User: The target is a DUF2795 domain-containing protein from Actinomycetota.

Target sequence: MALKVEELRDEYMDRLLDRITEVRYPSKELLDRAENLAYTPEQAERLVRYLIATVENARYPSHQLMDRVERILFGIPGR

Starting antibody Fv, numbered sequentially along each chain: VH: DVKLVESGGGLVKPGGSLKLSCAASGFTFDSPFMSWVRQTPEKRLEWVAIIFYGGGSKYYSDSVKGRFTISRDNAKNTLYLQMSSLKSEDTAMYYCTRGNGRSPAFIIFGYWGQGTSVTVSS VL: DIQMTQSPASLSASVGETVTITCRASGNIYRELAWYQQKQGKSPQLLVYNAKRLEDGVPSRFSGSGSGTQYSLKINSLQPEDFGSYYCQHGYLSSVTFGGGTKLEIK

Reply: All structures and outcomes here come from computed predictions of the interface, not from measurements.

User: What happens with heavy-chain F to Y at position 106 and light-chain N to R at position 50?

Reply: The variant underperforms in silico. In CDR-H3, F106 rests against target T21 and Y50, whereas tyrosine only grazes the surface. Light-chain R50 gains a salt bridge to target D18, but light-chain E32 loses its own to target R49. The added hydroxyl may suit this spot poorly, though either substitution could be responsible.

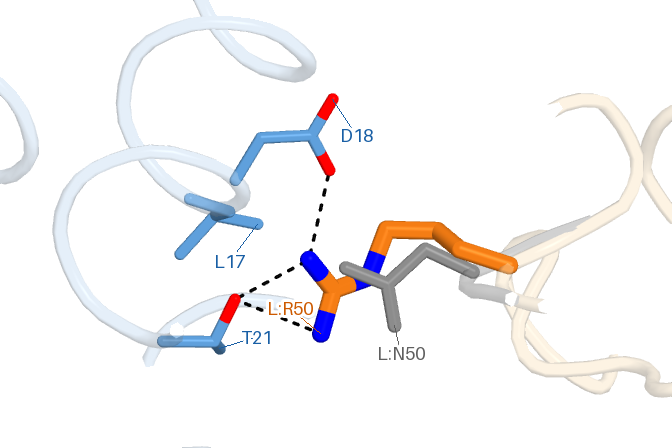
Light-chain N to R at position 50 beside target L17, D18 and T21, with the old side chain gray, the new one orange and target residues blue. Dashes in these pictures mark polar contacts in a single prediction; the text goes by what most predictions agree on, which may be fewer bonds.

User: And light-chain R to M at position 31 with K to G at position 52?

Reply: Predicted affinity is much lower, and no reliable pose emerges. Glycine cannot form K52's salt bridges to target E11 and D14, a plausible cost. Removing R31's charge from beside target R46 brings no evident rescue.

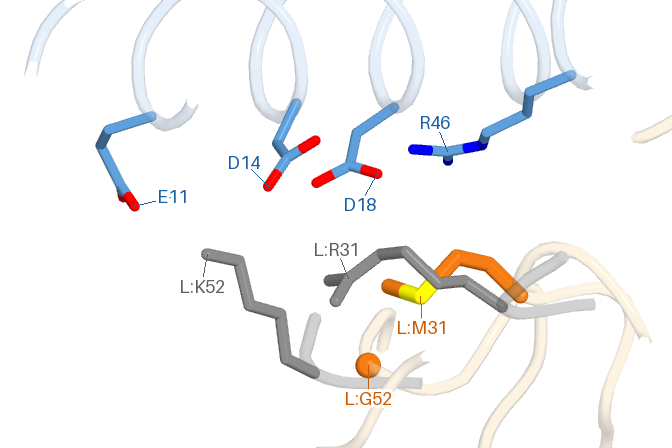
Light-chain R to M at position 31 and K to G at position 52, with target E11, D14, D18 and R46.

User: What about heavy-chain R to N at position 102 and light-chain R to D at position 31?

Reply: The predicted effect is strongly negative, leaving the pose uncertain. R102 lies against target E22, which a short asparagine may not reach. Aspartate at 31 might complement target R46, but acidic D14 and D18 are also nearby.

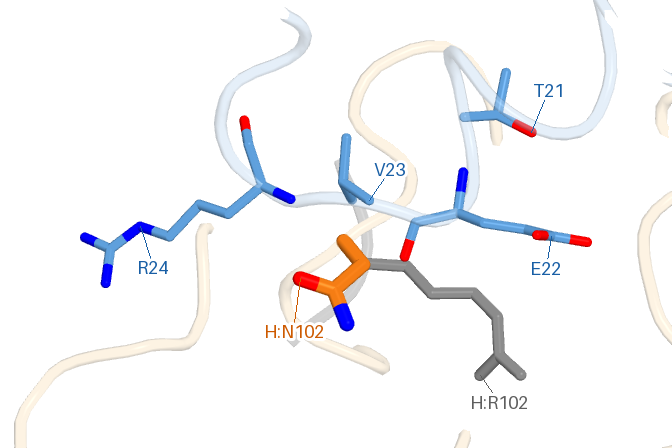
Heavy-chain R to N at position 102, overlaid on the parent pose near target T21, E22, V23 and R24.

User: How about heavy-chain D to R at position 30 and Y to G at position 59?

Reply: This underperforms badly in silico, with no dependable placement. In CDR-H1, D30 forms a salt bridge and a backbone hydrogen bond with target R24, so arginine could turn attraction into repulsion. Y59 only brushes target E56, though glycine might loosen CDR-H2.

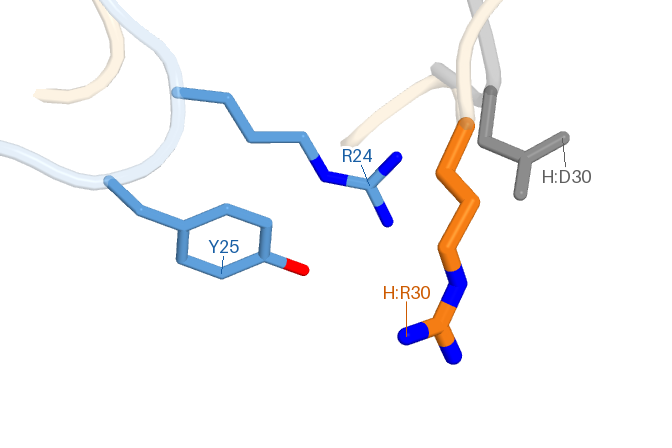
Heavy-chain D to R at position 30, overlaid on the parent pose near target R24 and Y25.

User: Suppose the light chain takes Y to R at position 30 and R to I at position 31.

Reply: Predicted affinity is lower. The Y30 ring in CDR-L1 spans target E42, E45, R46 and R49. Arginine pairs with E45 but covers less and sits near positive R49, while I31 hardly reaches R46. A neutral ring may better suit these mixed charges.

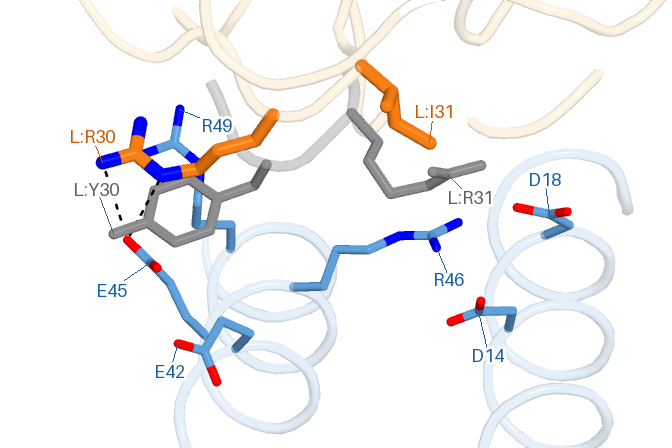
Light-chain Y to R at position 30 and R to I at position 31, with target D14, D18, E42, E45, R46 and R49.

User: What does heavy-chain S to W at position 103 do alongside light-chain Y to F at position 92?

Reply: The predicted effect is negative. S103 makes backbone-to-backbone hydrogen bonds with target T21 and V23; tryptophan leans on T21 and E22 without them. In CDR-L3, F92 still touches target R49 but loses tyrosine's hydrogen bond to that backbone and its packing on A53. Either loss could matter.

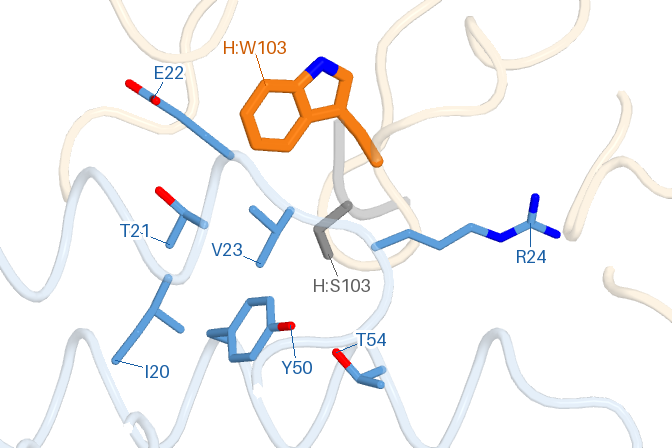
Heavy-chain S to W at position 103, with target I20 through R24, Y50 and T54.

User: And heavy-chain P to N at position 32 with S to Q at position 57?

Reply: The variant outperforms in silico and becomes the parent sequence. Neither original residue contacts the target steadily. The longer Q57 hydrogen-bonds to the target's E56 backbone, while N32 skims R24. Heavy-chain D30, S31 and Y53 also gain polar contacts with target R59, R24 and N57, respectively, suggesting that both loops settle better.

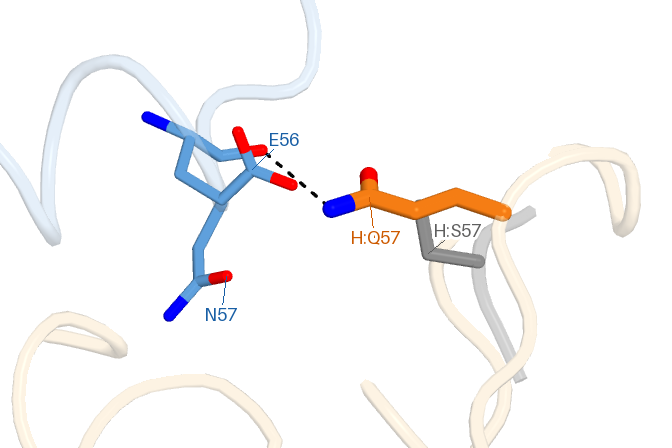
Heavy-chain S to Q at position 57, with target E56 and N57.

User: What about heavy-chain S to R at position 103 and light-chain Y to L at position 92?

Reply: Predicted affinity is far lower, without a trustworthy pose. S103 lightly touches target T21 through R24, Y50 and T54, surroundings that may be too cramped for arginine. Leucine lacks both Y92's ring and its hydroxyl for the target's R49 backbone.

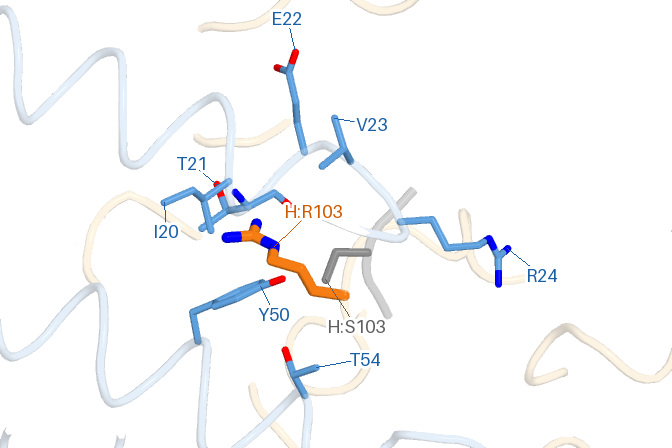
Heavy-chain S to R at position 103, overlaid on the parent pose near target I20 through R24, Y50 and T54.

User: How does heavy-chain F to L at position 106 fare with light-chain N to W at position 28?

Reply: The predicted effect is positive, so both substitutions join the parent sequence. L106 keeps the packing on target T21 but gives up Y50, and W28 replaces a hydrogen bond to target E42 with packing. Heavy-chain R102 gains a salt bridge to target E22, and S103 a backbone bond with T21. The smaller leucine may help CDR-H3 settle, though its contribution is not isolated.

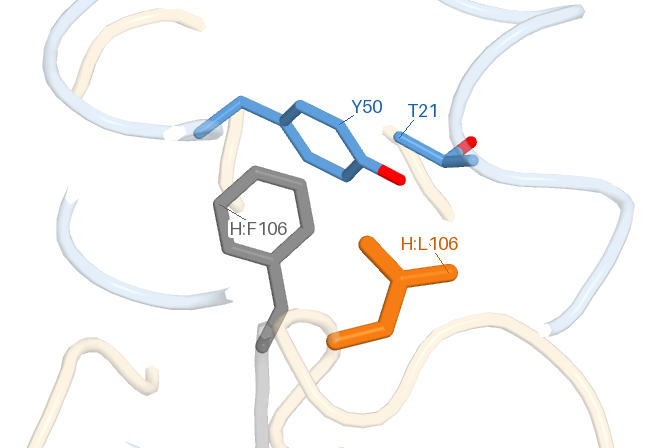
Heavy-chain F to L at position 106, with target T21 and Y50.

User: And heavy-chain Y to S at position 53 with S to R at position 103?

Reply: It underperforms by a wide margin in silico. S53 still hydrogen-bonds to the target's N57 backbone but loses the ring's packing on A58 and R59. R103 lies against target E22 and forfeits the backbone bond with T21, again suggesting limited room.

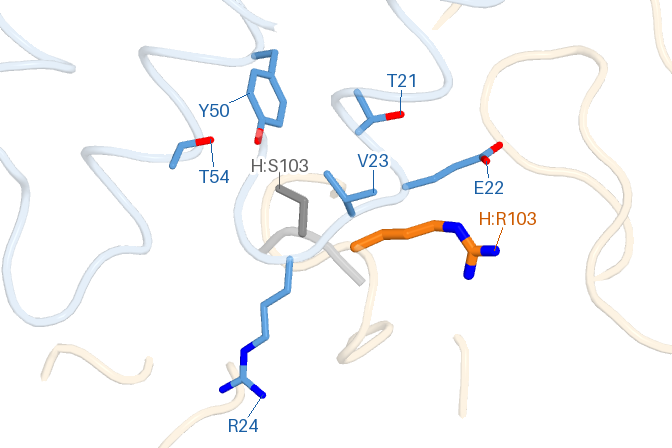
Heavy-chain S to R at position 103, with target T21 through R24, Y50 and T54.

User: What about heavy-chain Y to M at position 53 and light-chain Y to D at position 92?

Reply: The predicted effect is severely negative, and the pose is unresolved. Two rings disappear, Y53 from target A58 and R59, and Y92 from target R49 and A53. Aspartate's attraction to R49, if any, apparently cannot compensate.

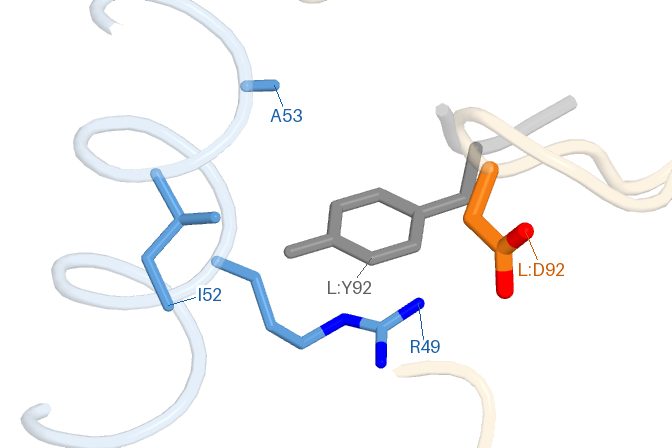
Light-chain Y to D at position 92, with target R49, I52 and A53.

User: Consider heavy-chain D to G at position 30 and light-chain Y to I at position 92.

Reply: Predicted affinity is lower. D30's backbone hydrogen bond to target R59 disappears with glycine. I92 preserves packing on target R49 and A53 but not the hydrogen bond, hinting that hydrophobic contact alone is insufficient there.

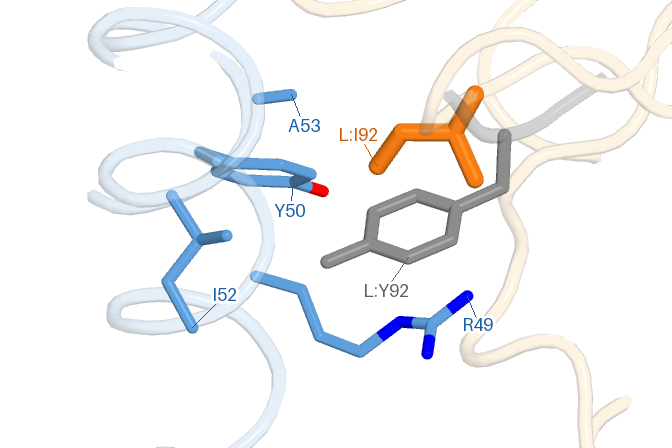
Light-chain Y to I at position 92, with target R49, Y50, I52 and A53.

User: What happens with heavy-chain Q to T at position 57 and S to I at position 103?

Reply: The variant greatly underperforms in silico. The shorter threonine loses Q57's hydrogen bonds to target E56 and N57. I103 packs against target T21 and E22 without serine's backbone bond, so bulk again seems to disturb CDR-H3.

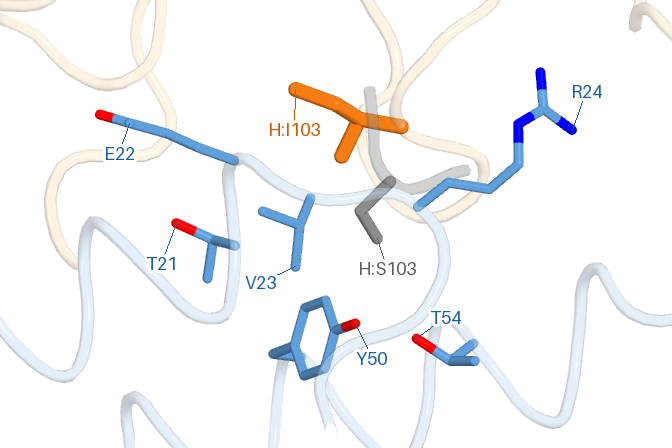
Heavy-chain S to I at position 103, with target T21 through R24, Y50 and T54.

User: And heavy-chain D to V at position 30 with light-chain L to H at position 93?

Reply: Predicted affinity is much lower. H93 keeps leucine's packing on target A53 and E56 and adds hydrogen bonds to E56 and N57, which does not explain the drop. V30, however, loses touch with target R59, and heavy-chain N32, Y53 and Y59 lose hydrogen bonds, so the cost may lie there.

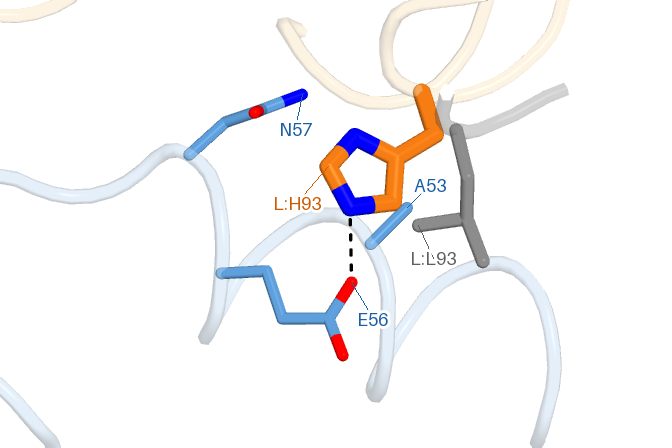
Light-chain L to H at position 93, with target A53, E56 and N57.

User: How about heavy-chain D to W at position 30 and R to H at position 102?

Reply: The predicted effect is negative. W30 finds no stable contact to replace the bond to target R59. H102 still packs on target E22 but trades the salt bridge for a hydrogen bond to its backbone, possibly a poorer match for an acidic residue.

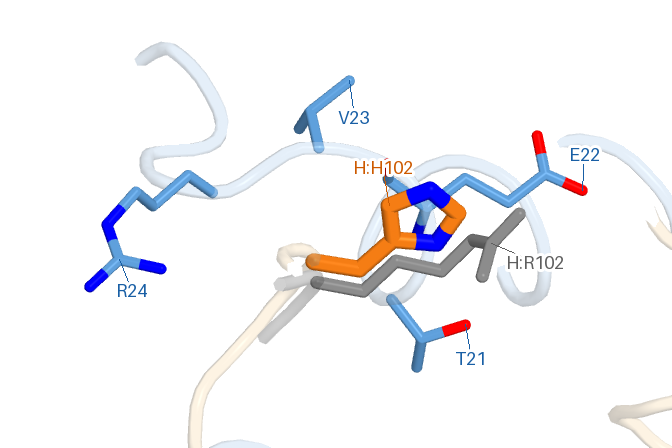
Heavy-chain R to H at position 102, with target T21 through R24.

User: What about heavy-chain I to Y at position 107 and light-chain N to L at position 50?

Reply: This outperforms in silico and becomes the parent sequence. I107 only grazes target N57, whereas tyrosine hydrogen-bonds to it. Heavy-chain Y59 also bonds to that asparagine, while Y53 and Q57 stop doing so. In CDR-L2, L50 keeps contact with target D18 and swaps a hydrogen bond to T21 for packing, which may suit threonine's methyl group. Either substitution could account for the gain.

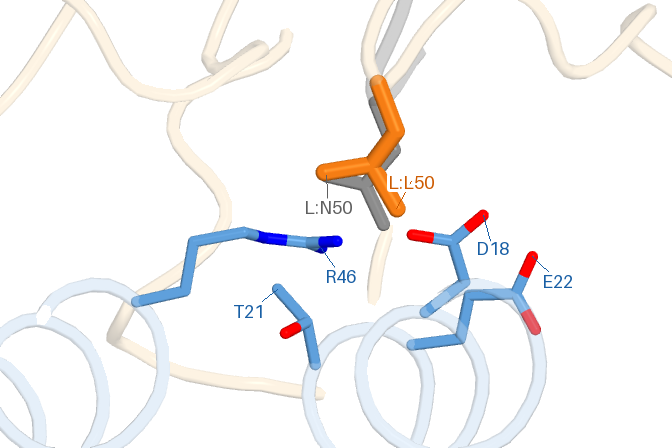
Light-chain N to L at position 50, with target D18, T21, E22 and R46.

User: And light-chain Y to L at position 30 with E to R at position 32?

Reply: Predicted affinity is far lower, with no credible pose. Leucine lacks Y30's broad ring and the hydroxyl that bonds to target E45. Reversing E32's charge removes its salt bridge to target R49 and probably adds repulsion.

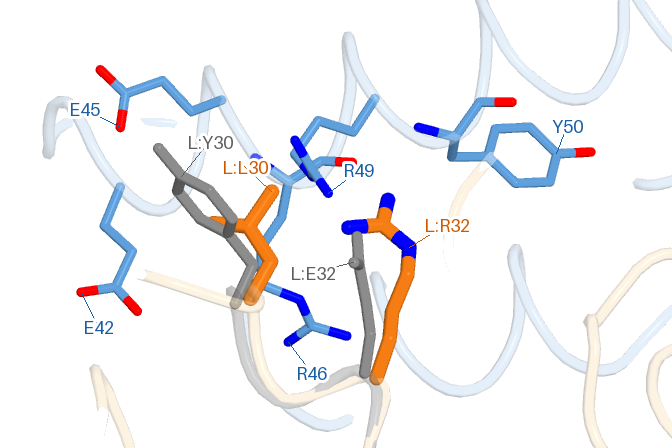
Light-chain Y to L at position 30 and E to R at position 32, overlaid on the parent pose near target E42, E45, R46, R49 and Y50.

User: Which design is best overall?

Reply: The current parent sequence, which far outperforms the start in silico and has a confidently modelled interface. It carries heavy-chain N32, Q57, L106 and Y107, plus light-chain W28 and L50.

Final sequence: VH: DVKLVESGGGLVKPGGSLKLSCAASGFTFDSNFMSWVRQTPEKRLEWVAIIFYGGGQKYYSDSVKGRFTISRDNAKNTLYLQMSSLKSEDTAMYYCTRGNGRSPALYIFGYWGQGTSVTVSS VL: DIQMTQSPASLSASVGETVTITCRASGWIYRELAWYQQKQGKSPQLLVYLAKRLEDGVPSRFSGSGSGTQYSLKINSLQPEDFGSYYCQHGYLSSVTFGGGTKLEIK

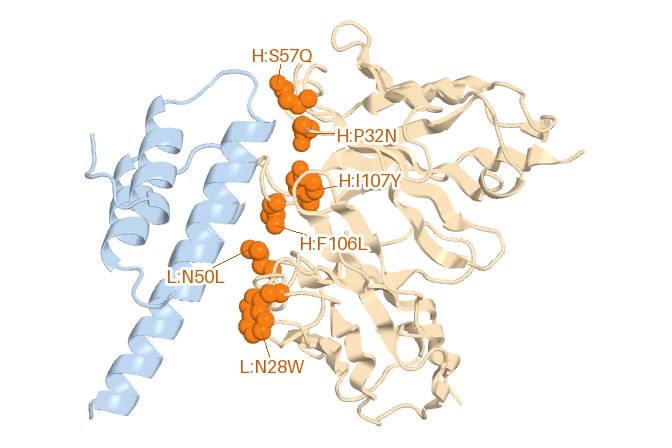
The final complex, with the target pale blue, the antibody pale orange and side chains that differ from the start as orange spheres.

User: What does this target want from a binder?

Reply: Substitutions came in pairs, so individual preferences are inferences. Around target T21, the predictions favor a small serine at heavy-chain 103 and leucines at heavy-chain 106 and light-chain 50. Target N57 suits hydrogen-bonding partners such as heavy-chain Y59 and Y107, while heavy-chain Y53 offers a ring to target R24 and R59.

On the light chain, they favor Y30 across the target's E42 to R49 helix face, Y92 bonding to the R49 backbone, and acidic E32 opposite R49's charge. Basic R31, K52 and R53 complement target D14 and D18.

The predictions discourage bulk at heavy-chain 103, positive charge facing target R49, and replacing heavy-chain Y53 or light-chain Y30 and Y92. They also favor keeping heavy-chain D30, Q57 and R102, although these lack prominent contacts in the final model.